# Nanobody design against a Flavobacteriales carrier domain-containing protein

The target is a carrier domain-containing protein from Flavobacteriales, possibly one domain of it: MENQEEVYEKVYGIIADIAECDVKDLSPDTDLSNEMGVTSLMGLEVLVELERNFEVSLDEEILIKMTTPKDIVAILNEELAN

The starting nanobody, numbered sequentially along the chain: QVQLQESGGGLVQAGGSLRLSCAVSGSVSSVDATGWYRQAPGKQREFVASIIVNGRIYYRDSVKGRFTISRDNAKNTVYLQMNSLKPEDTAVYYCNAKSLVSPNSPLFHSYWGQGTQVTVSS

In silico complex, binder last:
């Protein structure tokens, strides 16, 4: 069972590294493309990093759903539950 | 469209090495990420390594220092050099390519090879 605070910290770290922003600028509702400038290639890179960090395989439909950190955490919770 | 063909799998003793190859054909210039995943019987497919079109490389923690992913653009081939192999590396290894539908779209296509078996005996 993953601690939710730990999941958010990992997600924020991944986004901040790829988008070259400060984790303090991220919140659960931050619109990654419109507020942080996350491009489609950066989004693909975030997806790959999520697969590495959480040891999951994510389907191609997932990138569409990754609008905010909260959306990403919800996806991860669903994948990790099964 | 993109087609992937893996090769280089086999049976090897623990501590040994193998090099996997993934020949990429079709719309090769559209590929934004290429990588290796693996699946052991009864387990979920798991990430092994990826190389992004921007040159960034990512490894599963358990293979860092032992596996090296590389790309030969002249041959449109991606390699996975696997050294210091362990029995837990035994799996079918799949090559994967991800291609964004467009630079501004959050949609991508995922392409998979048929897989190549790697078996590491103790």
């Amino acid at each position: 069972m993953e601690n939710q605070e730990e999941v958010y910290e990992k997600v924020y770290g991944i986004i901040a590294d790829i988008a070259e922003c400060d984790v303090k600028d991220l919140s659960p509702d931050t619109d990654l493309s419109n507020e942080m400038g996350v491009t489609s290639l950066m989004g693909l890179e975030v997806l790959v990093e999520l697969e590495r960090n959480f040891e999951v395989s994510l389907d191609e439909e997932i990138l569409i759903k990754m609008t905010t950190p909260k959306d990403i955490v919800a996806i991860l919770n669903e994948e990790l539950a099964n | 469209q993109v087609q992937l063909q893996e090769s280089g799998g086999g049976l090897v003793q623990a501590g040994g090495s193998l090099r996997l190859s993934c020949a990429v054909s079709g719309s090769v210039s559209s590929v934004d990420a290429t990588g290796w995943y693996r699946q052991a019987p009864g387990k979920q497919r798991e990430f092994v390594a990826s190389i992004i079109v921007n040159g960034r490389i990512y490894y599963r923690d358990s293979v860092k220092g032992r596996f090296t992913i590389s790309r030969d653009n002249a041959k449109n081939t991606v390699y996975l050099q696997m050294n210091s192999l362990k029995p837990e590396d035994t799996a079918v290894y799949y090559c994967n390519a991800k291609s964004l539908v467009s630079p501004n779209s959050p949609l991508f296509h995922s392409y998979w090879g048929q897989g190549t078996q790697v078996t590491v005996s103790s």

All structures and binding effects here are computed predictions, not measurements.

Step 1. N104D leaves predicted binding essentially unchanged. In the binder's CDR3 loop, N104 only grazes the target's S40. Aspartate is similar in size and forms a backbone hydrogen bond with S40, while binder S110 gains contact with target E60. Neither brings a clear benefit, so the starting design remains the current lead.

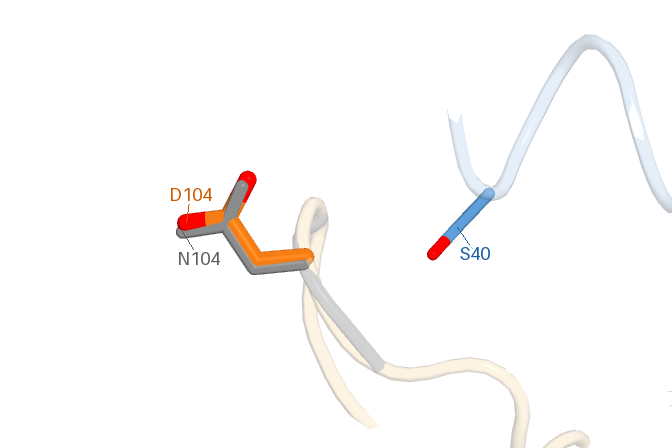
N104D beside target S40, with the old side chain in gray, the new one in orange and target residues in blue. Here and below, any dashes link polar atoms that lie close in one sampled model; the text counts only contacts that most of the models share.

Step 2. K98M+N104Q ranks worse and is dropped. In CDR3, M98 rests against target L44 as the lysine does, and Q104 stays at the fringe of S40. Binder I52 gains target L41, but binder F47 loses target E51. Removing a positive charge near the acidic E51 is a plausible cause, although the paired mutations cannot be judged separately.

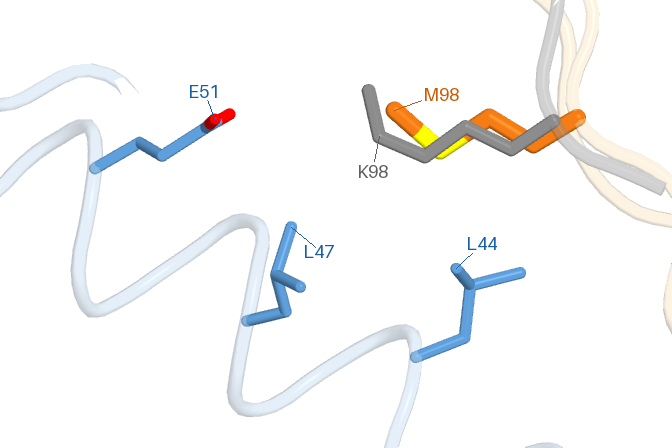
K98M with target L44, L47 and E51.

Step 3. N104Y is predicted to be tolerated, without improving on the current lead. The large aromatic ring makes as little contact with target S40 as the asparagine. Elsewhere, binder Y37, R60 and S110 add packing against target S57, E55 and E60, respectively. With both an acid and an aromatic accepted, this side chain probably contributes little.

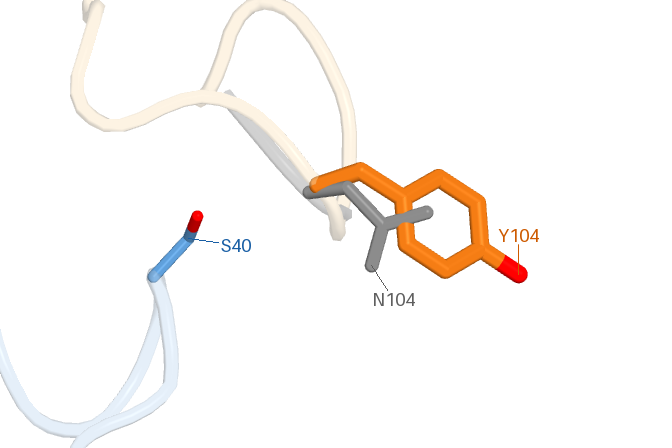
N104Y next to target S40.

Step 4. With R56G+P106I, predicted binding is reduced and the current lead stays. Glycine removes the salt bridge from CDR2 to target E45. In CDR3, P106 lies against target L63 and I64, whereas I106 meets L32, V38, G43 and M66 in a shifted pose. Binder Q44 reaches target E79 and N82, but binder N54, L100 and S105 lose their contacts with E45, L41 and S40. The new contacts apparently fail to replace the old, and either mutation could be responsible.

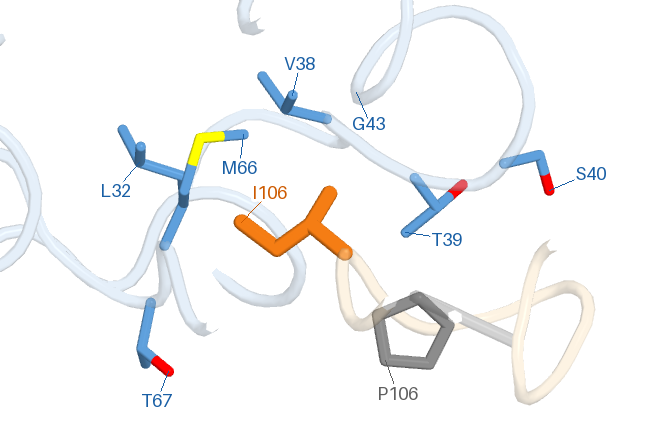
P106I among target L32, V38, G43 and M66.

Step 5. F108N is predicted to bind worse and is not kept. The CDR3 phenylalanine covers target L44, L47, E60 and L63, a largely hydrophobic patch. Asparagine retains only E60 and L63, and binder L100 also loses target L41. A small polar amide is probably a poor partner for this leucine-rich surface.

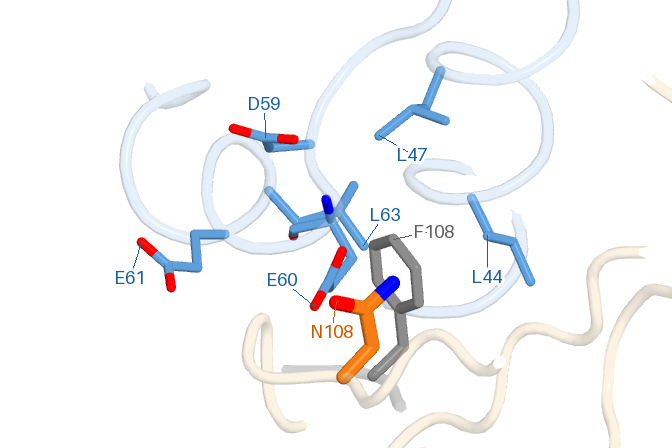
F108N facing target L44, L47, E60 and L63.

Step 6. K98T ranks far worse and is discarded. The lysine lays its long chain against target L44, but with threonine no reliable complex is predicted, so there are no new contacts to compare. Threonine lacks both the reach and the charge of lysine, and either may matter.

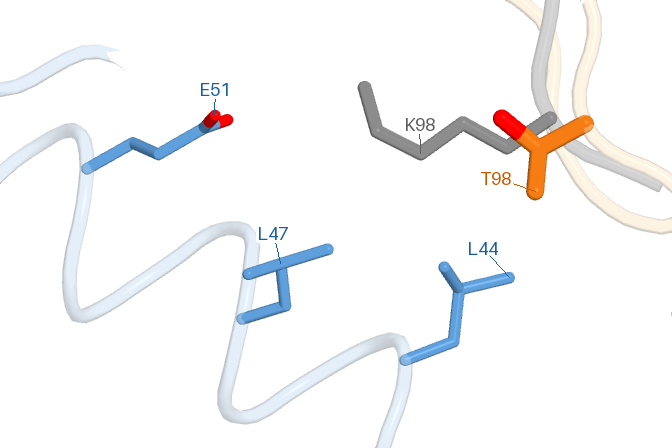
K98T near target L44, L47 and E51.

Step 7. K98R improves predicted binding and becomes the current lead. Arginine preserves the packing on target L44, then adds a salt bridge to E51 and a hydrogen bond to the backbone of L58. The binder's framework also gains packing, with Y37 and R45 on target S57 and R60 on E55. Arginine's chemistry likely explains the gain: its hydrocarbon stem suits the leucine, while its broad, charged tip can donate hydrogen bonds in several directions.

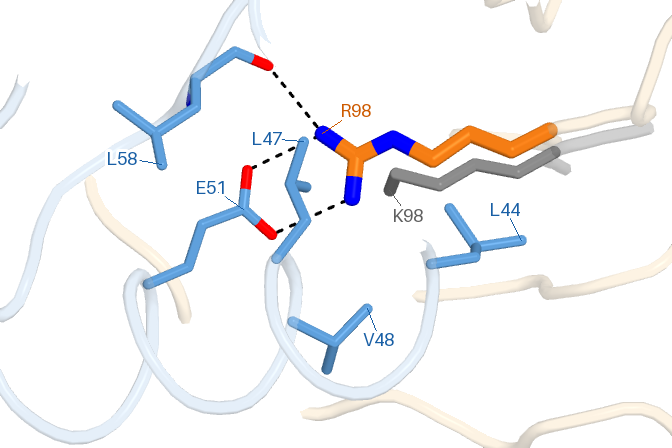
K98R with target L44, E51 and L58.

Step 8. S105G is predicted to be damaging, and serine stays. Both residues make a backbone hydrogen bond with target S40 from CDR3. The mutant even gains contacts, including main-chain hydrogen bonds from binder R45 and F47 to target S57 and V56. The contacts therefore do not explain the result, though glycine may make the loop too flexible.

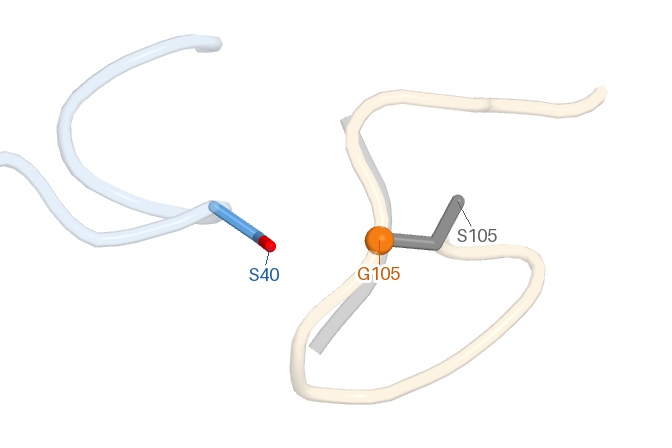
S105G alongside target S40.

Step 9. R98L sharply reduces predicted binding and is rejected. Arginine engages target L44, E51 and L58, whereas the leucine variant yields no trustworthy pose. Leucine could in principle pack against L44, but it cannot form the salt bridge or the side-chain hydrogen bond. Hydrophobicity alone appears insufficient here.

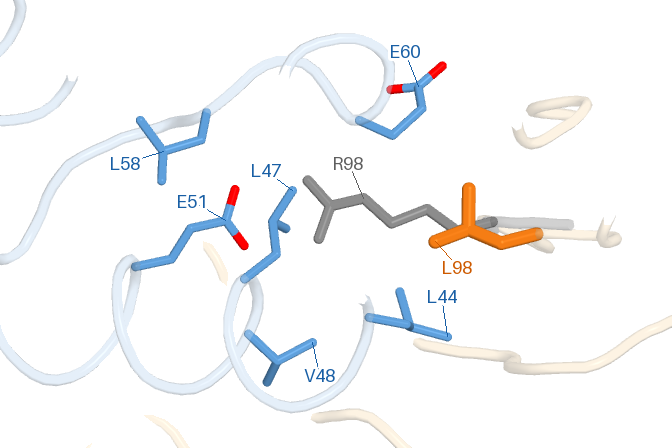
R98L near target L44, E51 and L58.

Step 10. A33W is predicted to bind far worse, so the current lead stands. The alanine, in CDR1, only brushes target L44, and with tryptophan the binder finds no dependable placement. A likely reading is that there is no room for a bulky ring. A light contact does not necessarily mean empty space.

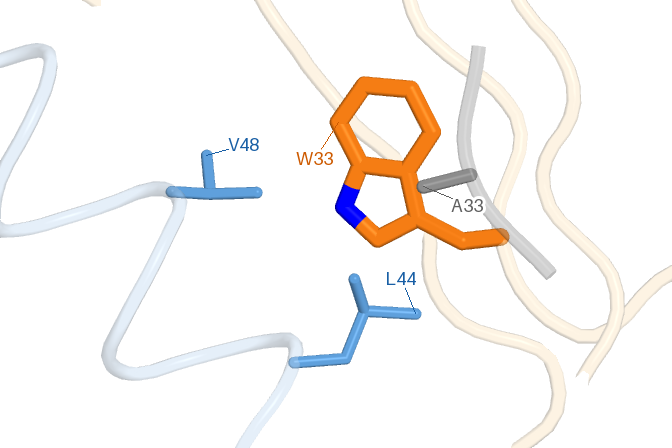
A33W opposite target L44 and V48.

Step 11. V53F ranks about the same and is not adopted. Valine and phenylalanine both pack against target L41 from CDR2. The larger side chain finds no further partner, which suggests that valine already supplies the hydrophobic contact this spot can use.

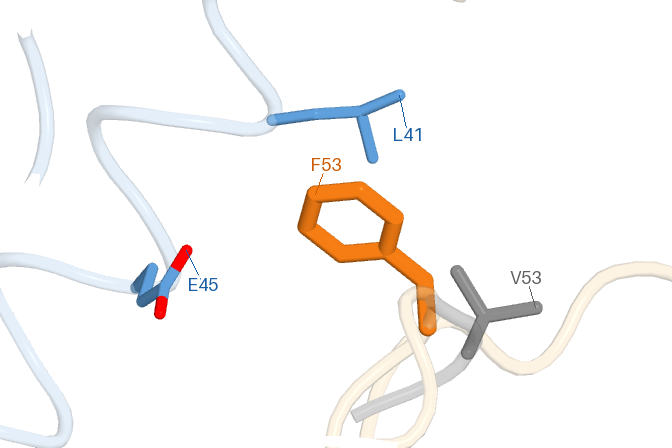
V53F with target L41 and E45.

Step 12. F108L is predicted to be advantageous, and the current lead now carries K98R+F108L. Leucine keeps the phenylalanine's contacts with target L44, E60 and L63 but gives up L47, so the gain does not come from touching more residues. A smaller hydrophobic side chain may simply fit better. Asparagine also loses L47 yet ranks worse in step 5, which points to nonpolar character and contact with L44 as the features that count.

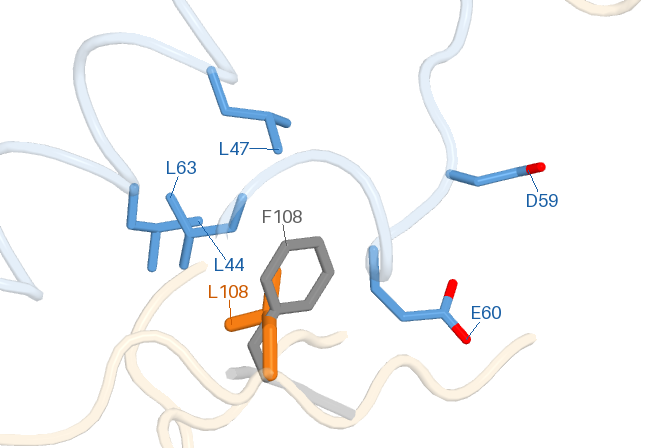
F108L against target L44, L47, E60 and L63.

Step 13. Y59W ranks worse and is set aside. At this CDR2 position, both tyrosine and tryptophan hardly reach target R52. The difference appears elsewhere, as binder I52 loses its packing on target V48. The bulkier ring may disturb CDR2 indirectly, but its own contacts offer no explanation.

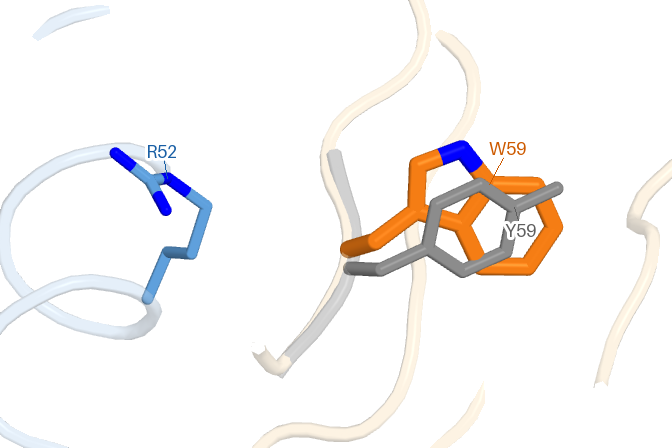
Y59W near target R52.

Step 14. Predicted binding is about unchanged with Y59P, and the current lead keeps its tyrosine. Proline has the same marginal contact with target R52, while binder R98 loses its packing on target L44 at no evident cost. Since the aromatic ring can go, position 59 seems to offer the target little directly.

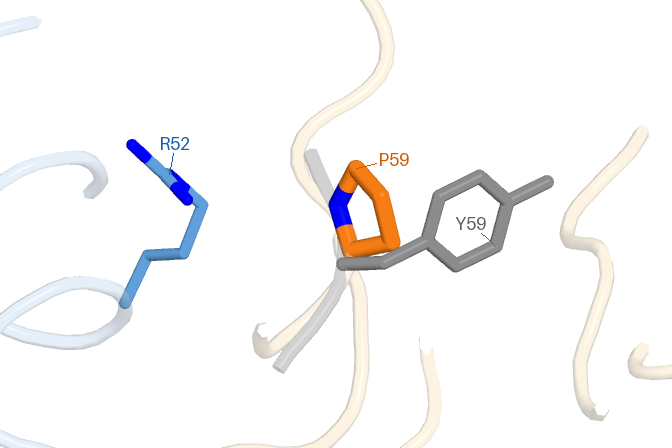
Y59P near target R52.

Step 15. P106F+L107E is predicted to bind better, and both mutations join the current lead. At this stage binder P106 packs only on target I64, whereas F106 spreads across S33, T39, S40, L63 and I64. Binder L107 skims I64, and E107 has no lasting contact. The backbone hydrogen bond to S40 passes from binder S105 to P103. The broad aromatic packing is the likelier source of the gain, but neither mutation is tested alone.

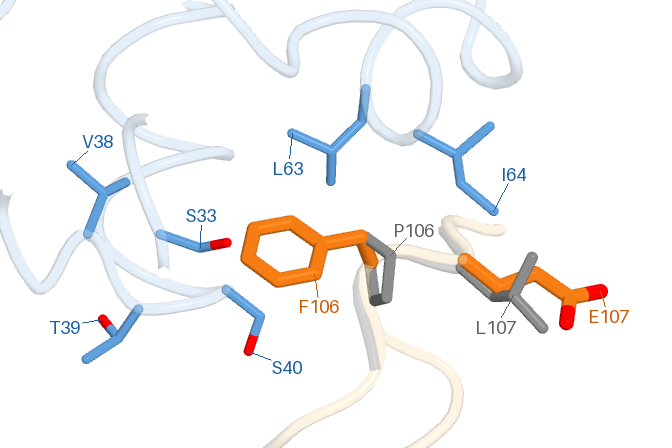
P106F+L107E with target S33, T39, S40, L63 and I64.

Step 16. S105P+F106R reduces predicted binding and is not carried forward. Binder P105 makes a backbone hydrogen bond with target S40, which S105 now scarcely touches, but P103 loses its own bond there. R106 trades all the phenylalanine's packing for a hydrogen bond to the backbone of target M66. That lost packing probably outweighs the new bond and the relief of a like-charge approach between binder K64 and target R52, though the proline may also contribute.

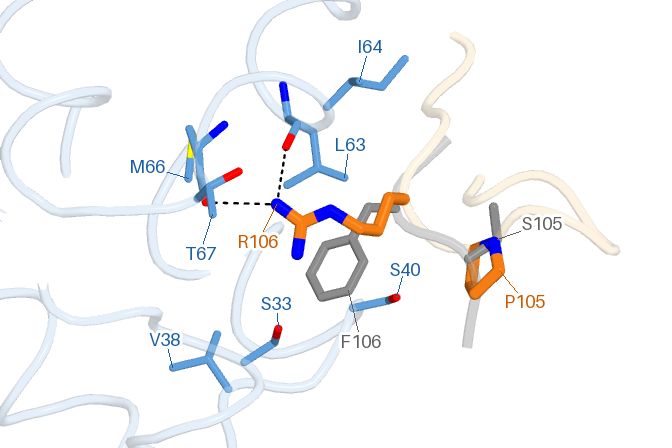
S105P+F106R with target S40, L63, I64 and M66.

Step 17. R56Q+R98G ranks worse, leaving the current lead in place. Binder Q56 only grazes target E45, where arginine forms a salt bridge, and G98 gives up the contacts with L44, E51 and L58. Binder L100 also loses target L41, although K64 no longer crowds target R52. Removing positive charges from an acidic face plausibly explains the decline, but the cost cannot be divided between the mutations. Glycine still permits a pose, so lost arginine contacts cannot fully explain the collapse with leucine in step 9.

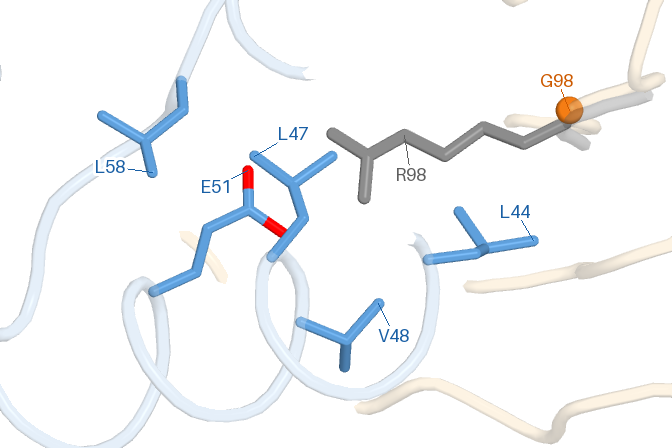
R98G with target L44, E51 and L58.

Step 18. N54R+L100T is predicted to bind worse and is dropped. In CDR2, N54 hydrogen bonds to target E45, while R54 makes no stable contact despite its complementary charge. In CDR3, L100 packs on target S40 and L41, and T100 on S40 and L44. Binder D32 picks up L41, and S102 and P103 form backbone hydrogen bonds with S40. These apparently do not compensate, and either mutation may be the cause.

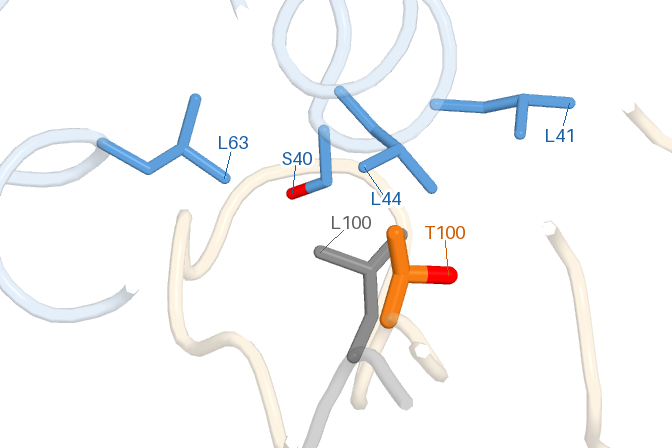
L100T among target S40, L41 and L44.

The best design overall is the lead from step 15, carrying K98R+P106F+L107E+F108L. It ranks far better than the start, and its interface is predicted with confidence.

Its sequence is: QVQLQESGGGLVQAGGSLRLSCAVSGSVSSVDATGWYRQAPGKQREFVASIIVNGRIYYRDSVKGRFTISRDNAKNTVYLQMNSLKPEDTAVYYCNARSLVSPNSFELHSYWGQGTQVTVSS

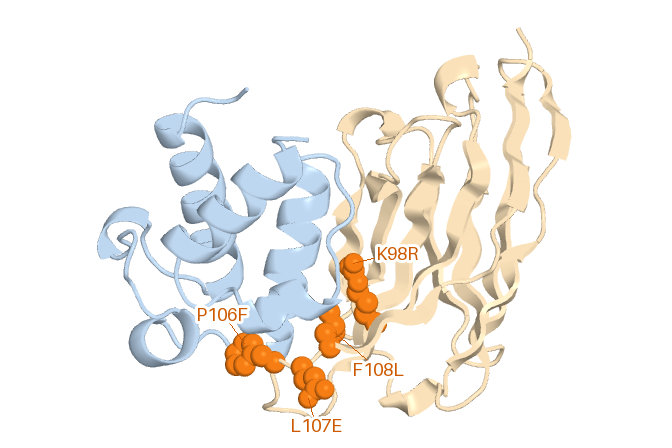
The final complex, with the target in pale blue, the binder in pale orange and side chains that differ from the start as orange spheres.

The predictions favor a binder that covers the target's hydrophobic helical surface and pairs with the charges beside it. The clearest preference is at binder position 98, where arginine lies along target L44 and reaches E51 and the L58 backbone. Position 108 favors a medium-sized hydrophobic residue, leucine, against L44 and L63. At 106, phenylalanine over S40, L63 and I64 is favored, with the caveat that it arrives together with E107.

The predicted interface also retains binder N54, R56 and Y58 as polar partners for target E45, and V53 and L100 as nonpolar partners for L41. In the framework, Y37 and F47 meet the helix around target V48 and E51, while R60 and D61 form salt bridges with E55 and R52. Most of these are not tested singly, so their individual worth is less certain.

The predictions disfavor uncharged residues at binder position 98, a small polar residue at 108, tryptophan at 33 or 59, and glycine at 105. Changes at 53 and 104 bring little. Added bulk, charge or hydrogen bonds are expected to help only where the side chain fits and reaches a suitable partner.